Mutating a helical minibinder against a DUF4258 protein

The site posed a mixed chemical problem: its helices exposed leucine, isoleucine, methionine and tyrosine among acidic and basic side chains. A binder had to cover the greasy surface without burying charges that lacked a partner. The target was a DUF4258 domain-containing protein from Companilactobacillus, and the binder was an 88-residue design with two helices.

Target sequence: MGVSNIQKYKISKHAAKRIQTRFNIPKTKVETWTHRFLSAATFFKNEDEKNDEIQIFRSQDVLMVLDVEEYVVITAYPYNPLNKTNGLNPEILKLIRPSLQKLINDERIKLRDDLDGKMLDLQLAYSAYQNHPKTEKFLSEYEKIIVEITQRMEESQKVIDDIKNLTK

Starting binder: DDIIRRIRDFLNIILRLFRRFLRRARQEERQSSRRSRRRRGRRPGRRNGEDNEEIWDGFWDAFSFLMRQMRRLLRILIKRHRERKKKA

In silico complex, binder last:
């Protein structure tokens, strides 16, 4: 049981921040807390069914996403089988939940459409790099597209998080 | 070169994850529309009660991680190109 090669794992800056904010772990205790998780965690699922590099592990109410080939803790988030914890009256929450879910779904559809165009740009940038592997310009353009995709995804995550926080 | 191979591998994983995301979004869109027009018995999957939001959050973070790793590898290659120019 547990994750293999625990001592090799590094905690990404993103994961360290998520652990602090989502589980209220002091910055000075993140490493110890994470290693305790890794020693007790059980395999939950592969992120990609055709590739087993990105794996999700669970211990109690915590999920962690790991790169098991590079030994990196990518992120951590709550395993919440029941949607609990908010400041609203349960009857009011029951009434507004469908509308909040629709707003989340609308943002996901909007992001899907925006990313569809950018994923084509990414494939074209990779092809340009393959055809001219010694040209820095194509590597720089490829990196630029990756930054744009990342920024767009972060924007959507903020919108979705803001919507979810209305019920806290 | 291992960096070039890693870039290709990360791109392939990213594309597969995005295509899967796209297909699921279209499926849920169609199923939601049909339920609102006519009621249909839904076949409970083996994942009955599965928390889609938790899986979605994990998907987003994995996708973002792969994008960041790709950027890191590209910056290494850019640095190598700049160092070669200095020697030429």
């Amino acid at each position: 049981m547990g994750v293999s090669n625990i001592q090799k794992y590094k905690i990404s800056k993103h994961a360290a921040k998520r652990i602090q904010t989502r589980f209220n772990i002091p910055k000075t205790k993140v490493e110890t807390w994470t290693h305790r998780f890794l020693s007790a965690a059980t395999f939950f699922k592969n992120e990609d069914e055709k590739n087993d590099e990105i794996q999700i592990f669970r211990s109690q109410d915590v999920l962690m996403v790991l790169d098991v080939e590079e030994y990196v803790v990518i992120t951590a988030y709550p395993y919440n089988p029941l949607n609990k914890t908010n400041g609203l009256n349960p009857e009011i929450l029951k009434l507004i939940r469908p509308s909040l879910q629709k707003l989340i779904n609308d943002e996901r559809i909007k992001l899907r459409d925006d990313l569809d165009g950018k994923m084509l740009d990414l494939q074209l940038a990779y092809s340009a790099y393959q055809n001219h592997p010694k040209t820095e310009k194509f590597l720089s353009e490829y990196e630029k597209i990756i930054v744009e995709i990342t920024q767009r995804m972060e924007e959507s995550q903020k919108v979705i998080d803001d919507i979810k926080n209305l019920t806290k | 070169d291992d960096i070039i191979r890693r870039i290709r591998d990360f791109l392939n994983i990213i594309l597969r994850l995005f295509r899967r995301f796209l297909r699921r979004a279209r499926q849920e869109e169609r199923q939601s529309s049909r339920r609102s027009r006519r009621r249909r018995g839904r076949r409970p999957g083996r994942r009955n009660g599965e928390d889609n939001e938790e899986i979605w959050d994990g998907f987003w973070d994995a996708f973002s991680f792969l994008m960041r790793q790709m950027r890191r590898l590209l910056r290494i290659l850019i640095k190598r190109h700049r160092e070669r120019k200095k020697k030429a």

All structures and binding outcomes here came from computation, and none was measured. Each variant was built on and compared with the working design, the best one up to that point. Mutations always refer to the binder.

The first variant combined Glu53Ile and Arg68Tyr. Glu53 had formed salt bridges with target Arg108 and Lys164, while Arg68 had no lasting contact. With both mutations, predicted affinity fell sharply. Ile53 only grazed target Lys164 and Tyr68 found no partner. Removing an acid from between two basic residues was the likelier cost, and the starting design stayed.

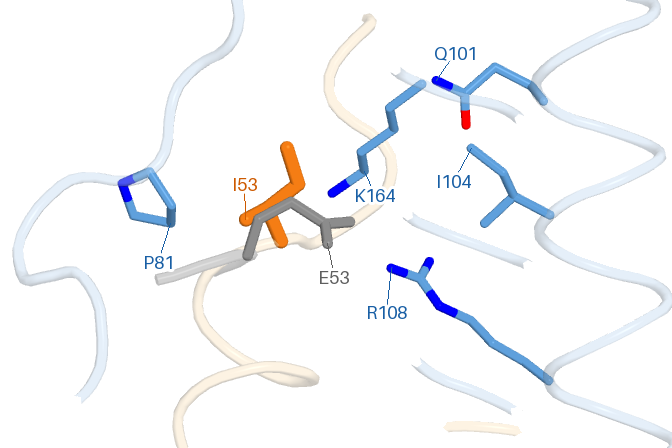
Glu53Ile near target Arg108 and Lys164, with the old side chain in gray, the new one in orange and target residues in blue. In every panel, a dashed line is a polar contact in that particular model; the text goes by what most predictions agree on, which may be fewer bonds.

Phe18Tyr came with Trp60Tyr. Phe18 had packed against target Leu115, Asp116 and Met119, and Trp60 against target Met153. Following these mutations, the complex showed improved predicted binding, and this became the working design. Tyr18 still lay on target Leu115 and Met119 but added hydrogen bonds to Asp116 and the backbone of Arg112 and Asp116. Tyr60 reached target Gln157 as well as Met153. Tyrosine probably suited these borders between greasy and polar surface, though the credit could not be divided.

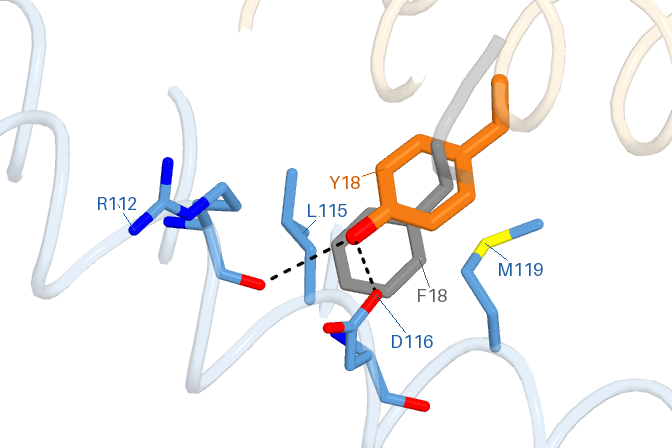
Phe18Tyr with target Arg112, Leu115, Asp116 and Met119.

Trp56His was paired with Ile78Arg. Trp56 had rested on target Arg108, and Ile78 on target Glu136, Leu139 and Glu143. Upon mutation, the modelled complex formed far less readily, and the pair was dropped. His56 still touched target Arg108. Arg78 made salt bridges to both glutamates, but binder Arg82 lost its bridge to target Glu136. The new arginine may have merely displaced a neighbour, and the smaller ring at 56 may also have cost packing.

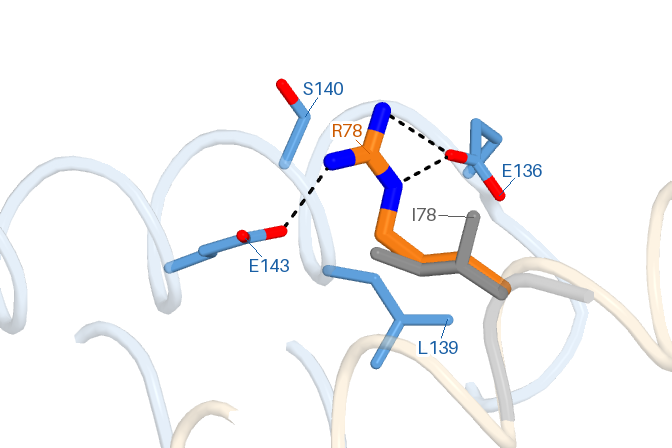
Ile78Arg with target Glu136, Leu139, Ser140 and Glu143, the old binder overlaid on the new pose.

Next came Arg8Gln and Phe65Val. Arg8 had packed on target Tyr126, and Phe65 had no persistent contact at this stage. The pair appeared to impair predicted binding and was set aside. Gln8 kept the packing and added a hydrogen bond to target Tyr126, Val65 made no stable contact, and binder Ile7 lost target Tyr142. These small changes did not clearly explain the decline.

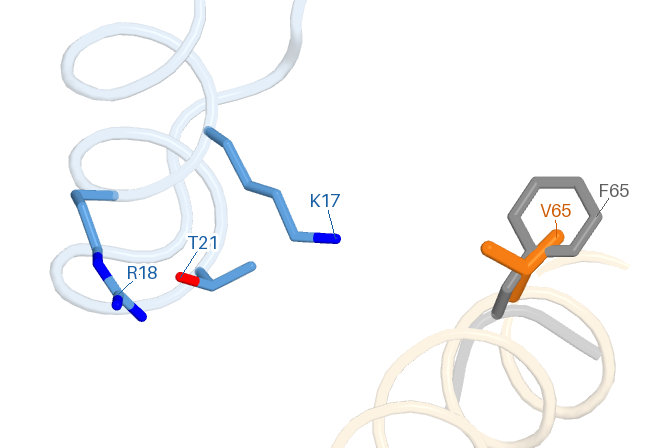
Phe65Val with target Lys17, Arg18 and Thr21.

Tyr18Phe and Leu74Met were tried together. Tyr18 had hydrogen-bonded to target Arg112 and Asp116, and Leu74 had packed on target Tyr142 and Glu143. Predicted affinity worsened, so neither was kept. Phe18 packed without the hydrogen bonds, while Met74 exchanged target Glu143 for Leu139. This fitted a useful role for the tyrosine hydroxyl, although the methionine could have contributed.

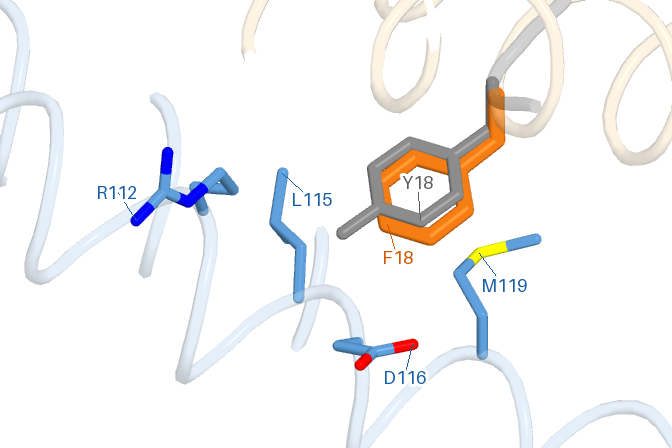
Tyr18Phe with target Arg112, Leu115, Asp116 and Met119.

Ser64Thr accompanied Leu77Phe. Ser64 had brushed target Met153, and Leu77 had packed on target Leu139. Computed binding afterwards was essentially unchanged, and the working design stood. Thr64 remained marginal and Phe77 hardly reached target Leu139, while binder Ile3 and Ile4 picked up target Tyr129. The extra bulk apparently bought no useful packing at either position.

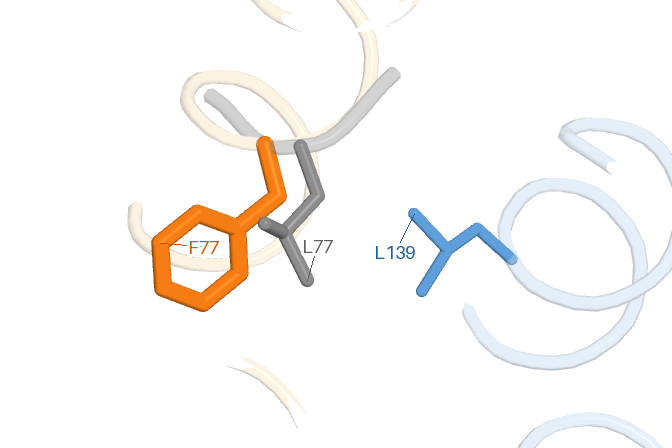
Leu77Phe beside target Leu139, the old binder overlaid on the new pose.

Another variant carried Met70Arg and Arg75Lys. Met70 had lain against target Tyr142 and Ile146, and Arg75 had formed a salt bridge with target Glu143. With these in place, predicted affinity dropped steeply, and both were discarded. Arg70 held no stable contact, Lys75 scarcely met target Glu143, and binder Arg71 lost its bridge to that residue too. A charge facing hydrophobic surface and the loss of nearby ion pairs were both plausible causes.

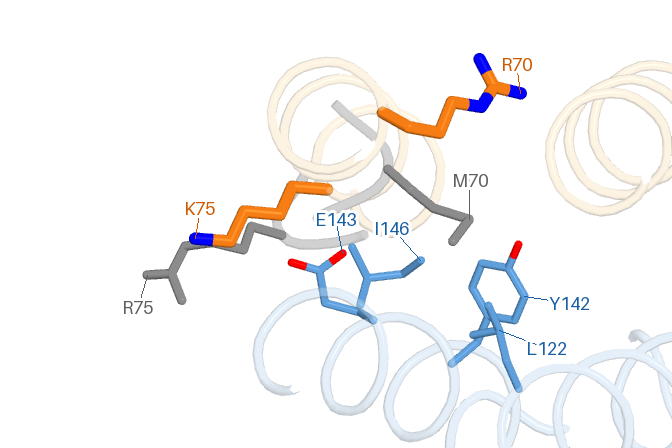
Met70Arg and Arg75Lys with target Leu122, Tyr142, Glu143 and Ile146.

Arg26Glu was combined with Arg71Lys. Arg26 had no regular partner, whereas Arg71 had packed on target Glu143, Ile146 and Val147 and paired with the glutamate's charge. Following the changes, the complex showed impaired predicted binding, and they were not retained. Glu26 just reached target Arg112, and Lys71 kept only Val147. Either the lost bridge or the charge reversal at 26 could have been responsible.

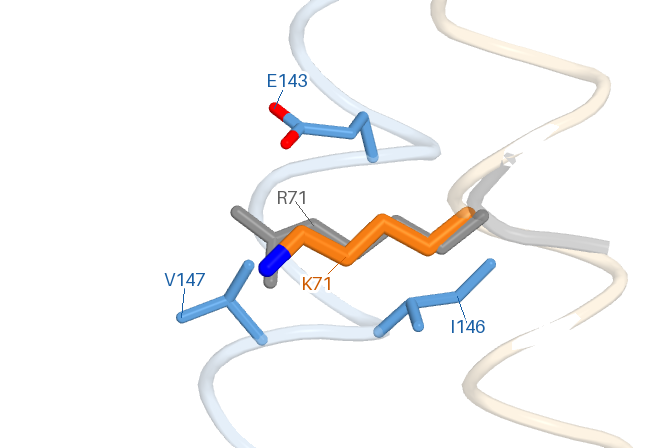
Arg71Lys with target Glu143, Ile146 and Val147.

Leu15Ile and Leu74Val followed. Leu15 had packed on target Gln123, and Leu74 on target Tyr142 and Glu143. Upon these mutations, the modelled complex formed more readily, and the variant became the working design. Both new residues kept the same partners, and binder Ile7 loosened from target Tyr142, so the contacts did not account for the gain. Compact, branched side chains may simply have fitted more closely.

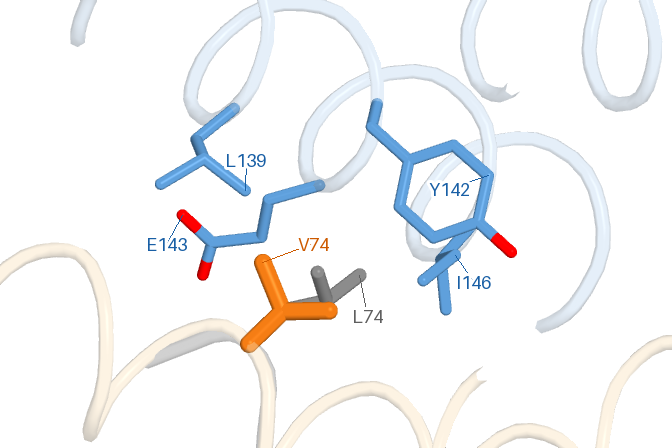
Leu74Val with target Leu139, Tyr142, Glu143 and Ile146, the old binder overlaid on the new pose.

Ile7Gln came with Asn52Met. Ile7 had only skimmed target Tyr126 and Tyr142, and Asn52 had no lasting contact. The pair appeared to have little effect on predicted binding and was not adopted. Gln7 hydrogen-bonded to target Tyr142, while Met52 stayed unengaged. The pose shifted, adding packing at binder Met70 and Val74 but losing some at Arg71 and Ile78, changes that perhaps cancelled.

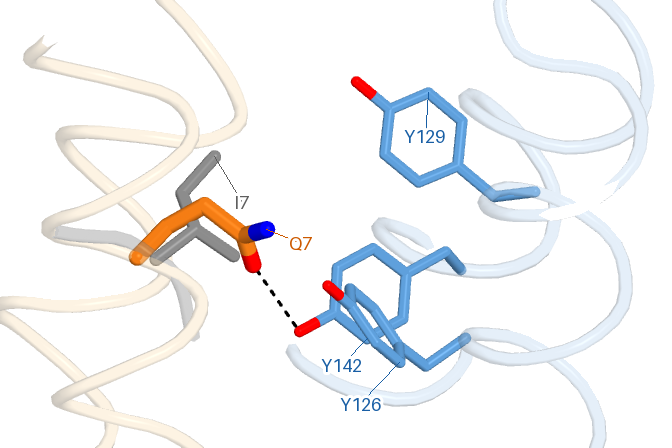
Ile7Gln with target Tyr126, Tyr129 and Tyr142.

Gly49Asp was paired with Met67Leu. Gly49 had no steady partner, and Met67 had packed on target Ile146 and Ile149. Predicted affinity was maintained, and the working design stayed. Asp49 engaged nothing and Leu67 covered the same isoleucines, suggesting that this patch accepted either hydrophobic side chain.

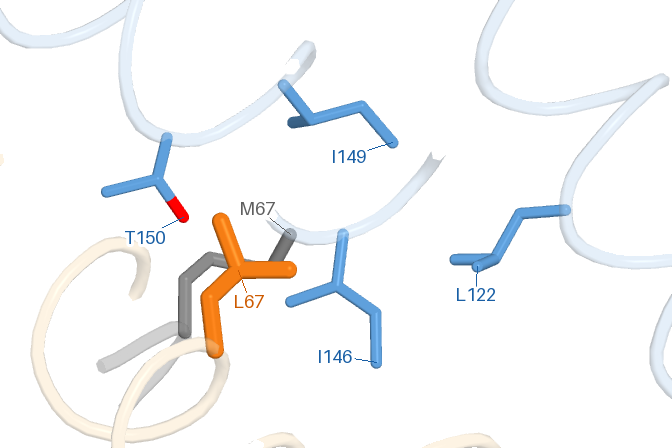
Met67Leu with target Leu122, Ile146, Ile149 and Thr150.

Met67Leu was then tried with Phe21Tyr. Met67 sat on those target isoleucines, while Phe21 by now had no persistent contact. Computed binding after the pair was about the same, and neither was carried forward. Leu67 packed as before. Tyr21 lay against target Leu111 and Arg112 and hydrogen-bonded to the backbone of Arg108 and Arg112. Such bonds may have only repaid the cost of shedding water.

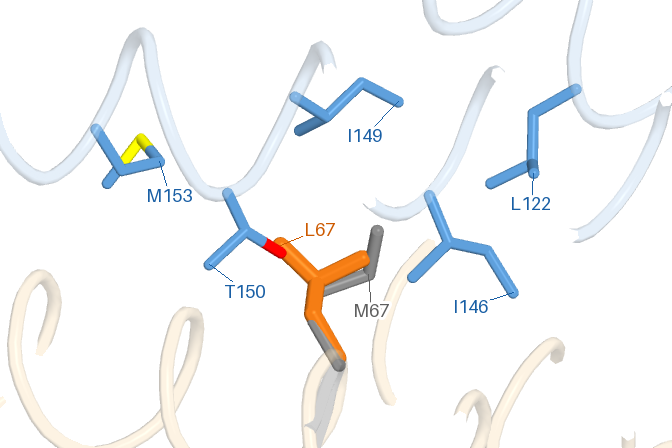
Met67Leu with target Leu122, Ile146, Ile149, Thr150 and Met153.

Leu17Ile accompanied His81Ile. Leu17 had touched target Glu47, and His81 had packed on target Lys134 and Glu136, with a hydrogen bond to the Lys134 backbone. With both mutations, predicted affinity held steady, leaving the working design in place. Ile17 lost its contact, and Ile81 kept the packing without the hydrogen bond. These peripheral interactions seemed dispensable.

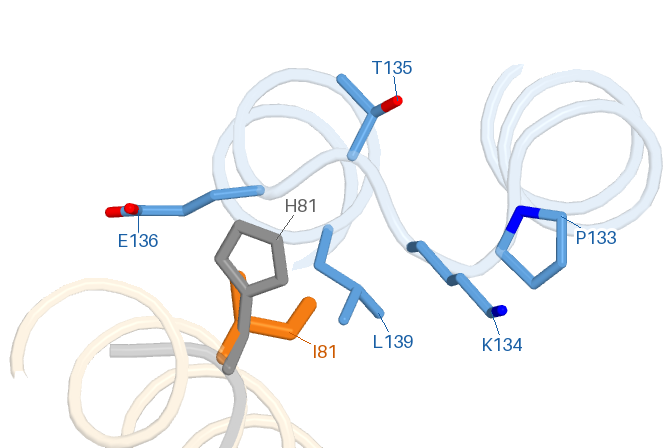
His81Ile with target Pro133, Lys134, Glu136 and Leu139, the old binder overlaid on the new pose.

Trp56Tyr was combined with Arg71Lys. Trp56 had packed on target Arg108, and Arg71 had bridged to target Glu143 while lying on Ile146 and Val147. Following the mutations, the complex showed unchanged predicted binding, and they were not taken up. Tyr56 stayed on target Arg108, Lys71 kept only Ile146, and binder Arg26 gained a salt bridge to target Asp116. Lysine was thus tolerable here, so the earlier decline with Arg71Lys may have depended on the accompanying Arg26Glu.

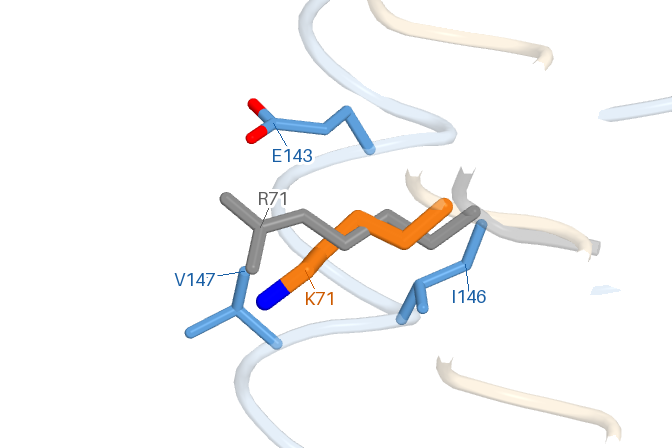
Arg71Lys with target Glu143, Ile146 and Val147.

Tyr60Leu came with Phe65Lys. Tyr60 now packed on target Leu111, Met153, Ser156, Gln157 and Ile160 and hydrogen-bonded to Ser156, while Phe65 had settled on target Val72 and Ile74. Upon mutation, the modelled complex formed about as readily, and the working design remained. Leu60 kept only target Met153, and Lys65 had no stable partner. The pose shifted and binder Trp56 reached target Leu111, which may have compensated in part.

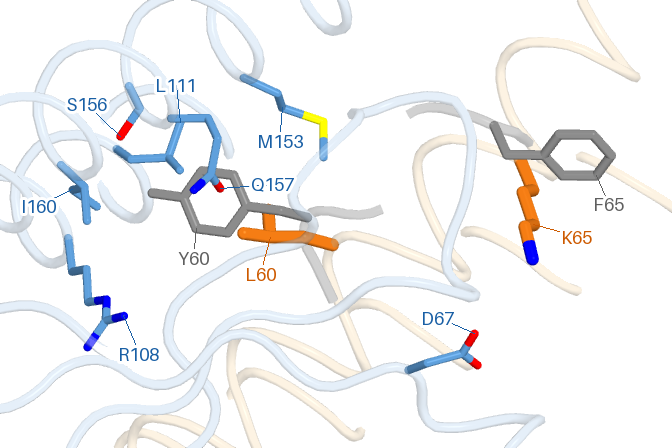
Tyr60Leu and Phe65Lys with target Asp67, Leu111, Met153, Ser156, Gln157 and Ile160.

Arg6Lys was paired with Gly58Asn. Arg6 had formed salt bridges with the target's Glu53 and Glu70, and Gly58 had brushed target Glu47 and Tyr77. The pair appeared to leave predicted binding much as it was and was not kept. Neither new residue held a contact, so those bridges, probably exposed to water, seemed to contribute little.

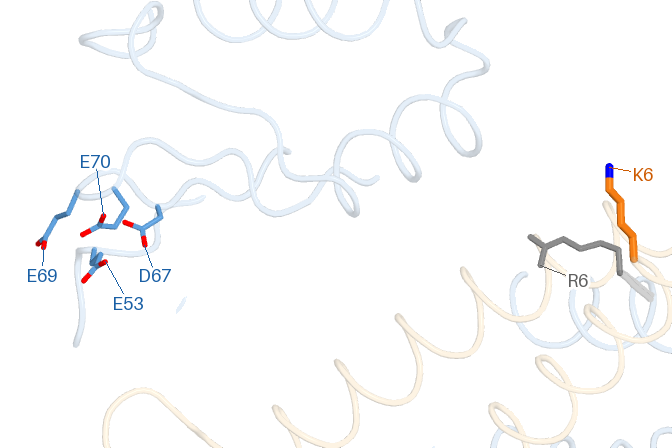
Arg6Lys with target Glu53, Asp67, Glu69 and Glu70.

The best design overall carried Leu15Ile, Phe18Tyr, Trp60Tyr and Leu74Val. It was predicted to bind far better than the start, with a confidently modelled interface.

Final binder: DDIIRRIRDFLNIIIRLYRRFLRRARQEERQSSRRSRRRRGRRPGRRNGEDNEEIWDGFYDAFSFLMRQMRRLVRILIKRHRERKKKA

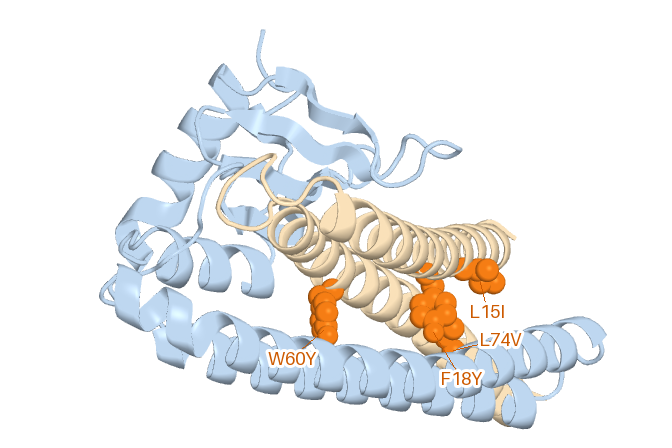
The whole final complex, with the target in pale blue, the binder in pale orange and side chains that differ from the start as orange spheres.

The predictions favored a hydrophobic centre, with binder Leu11, Phe63, Met67 and Met70 covering target Met119, Leu122, Tyr126, Tyr142, Ile146, Ile149 and Met153. Leucine served equally at 67. They favored tyrosine at binder 18, where it could both pack and hydrogen-bond near target Asp116, and compact branched residues at 15 and 74. Tyrosine at 60 belonged to an improved pair but proved replaceable in a shifted pose.

Around that centre, the predictions favored an acid at binder 53 facing target Arg108 and Lys164, tryptophan or tyrosine at 56, and arginines at 75 and 82, and less strictly 71, facing target Glu136 and Glu143. They argued against a hydrophobic residue at 53 or arginine at the packing positions 70 and 78, although each of these was tested only alongside another mutation. Extra hydrogen bonds or salt bridges did not by themselves ensure better predicted binding.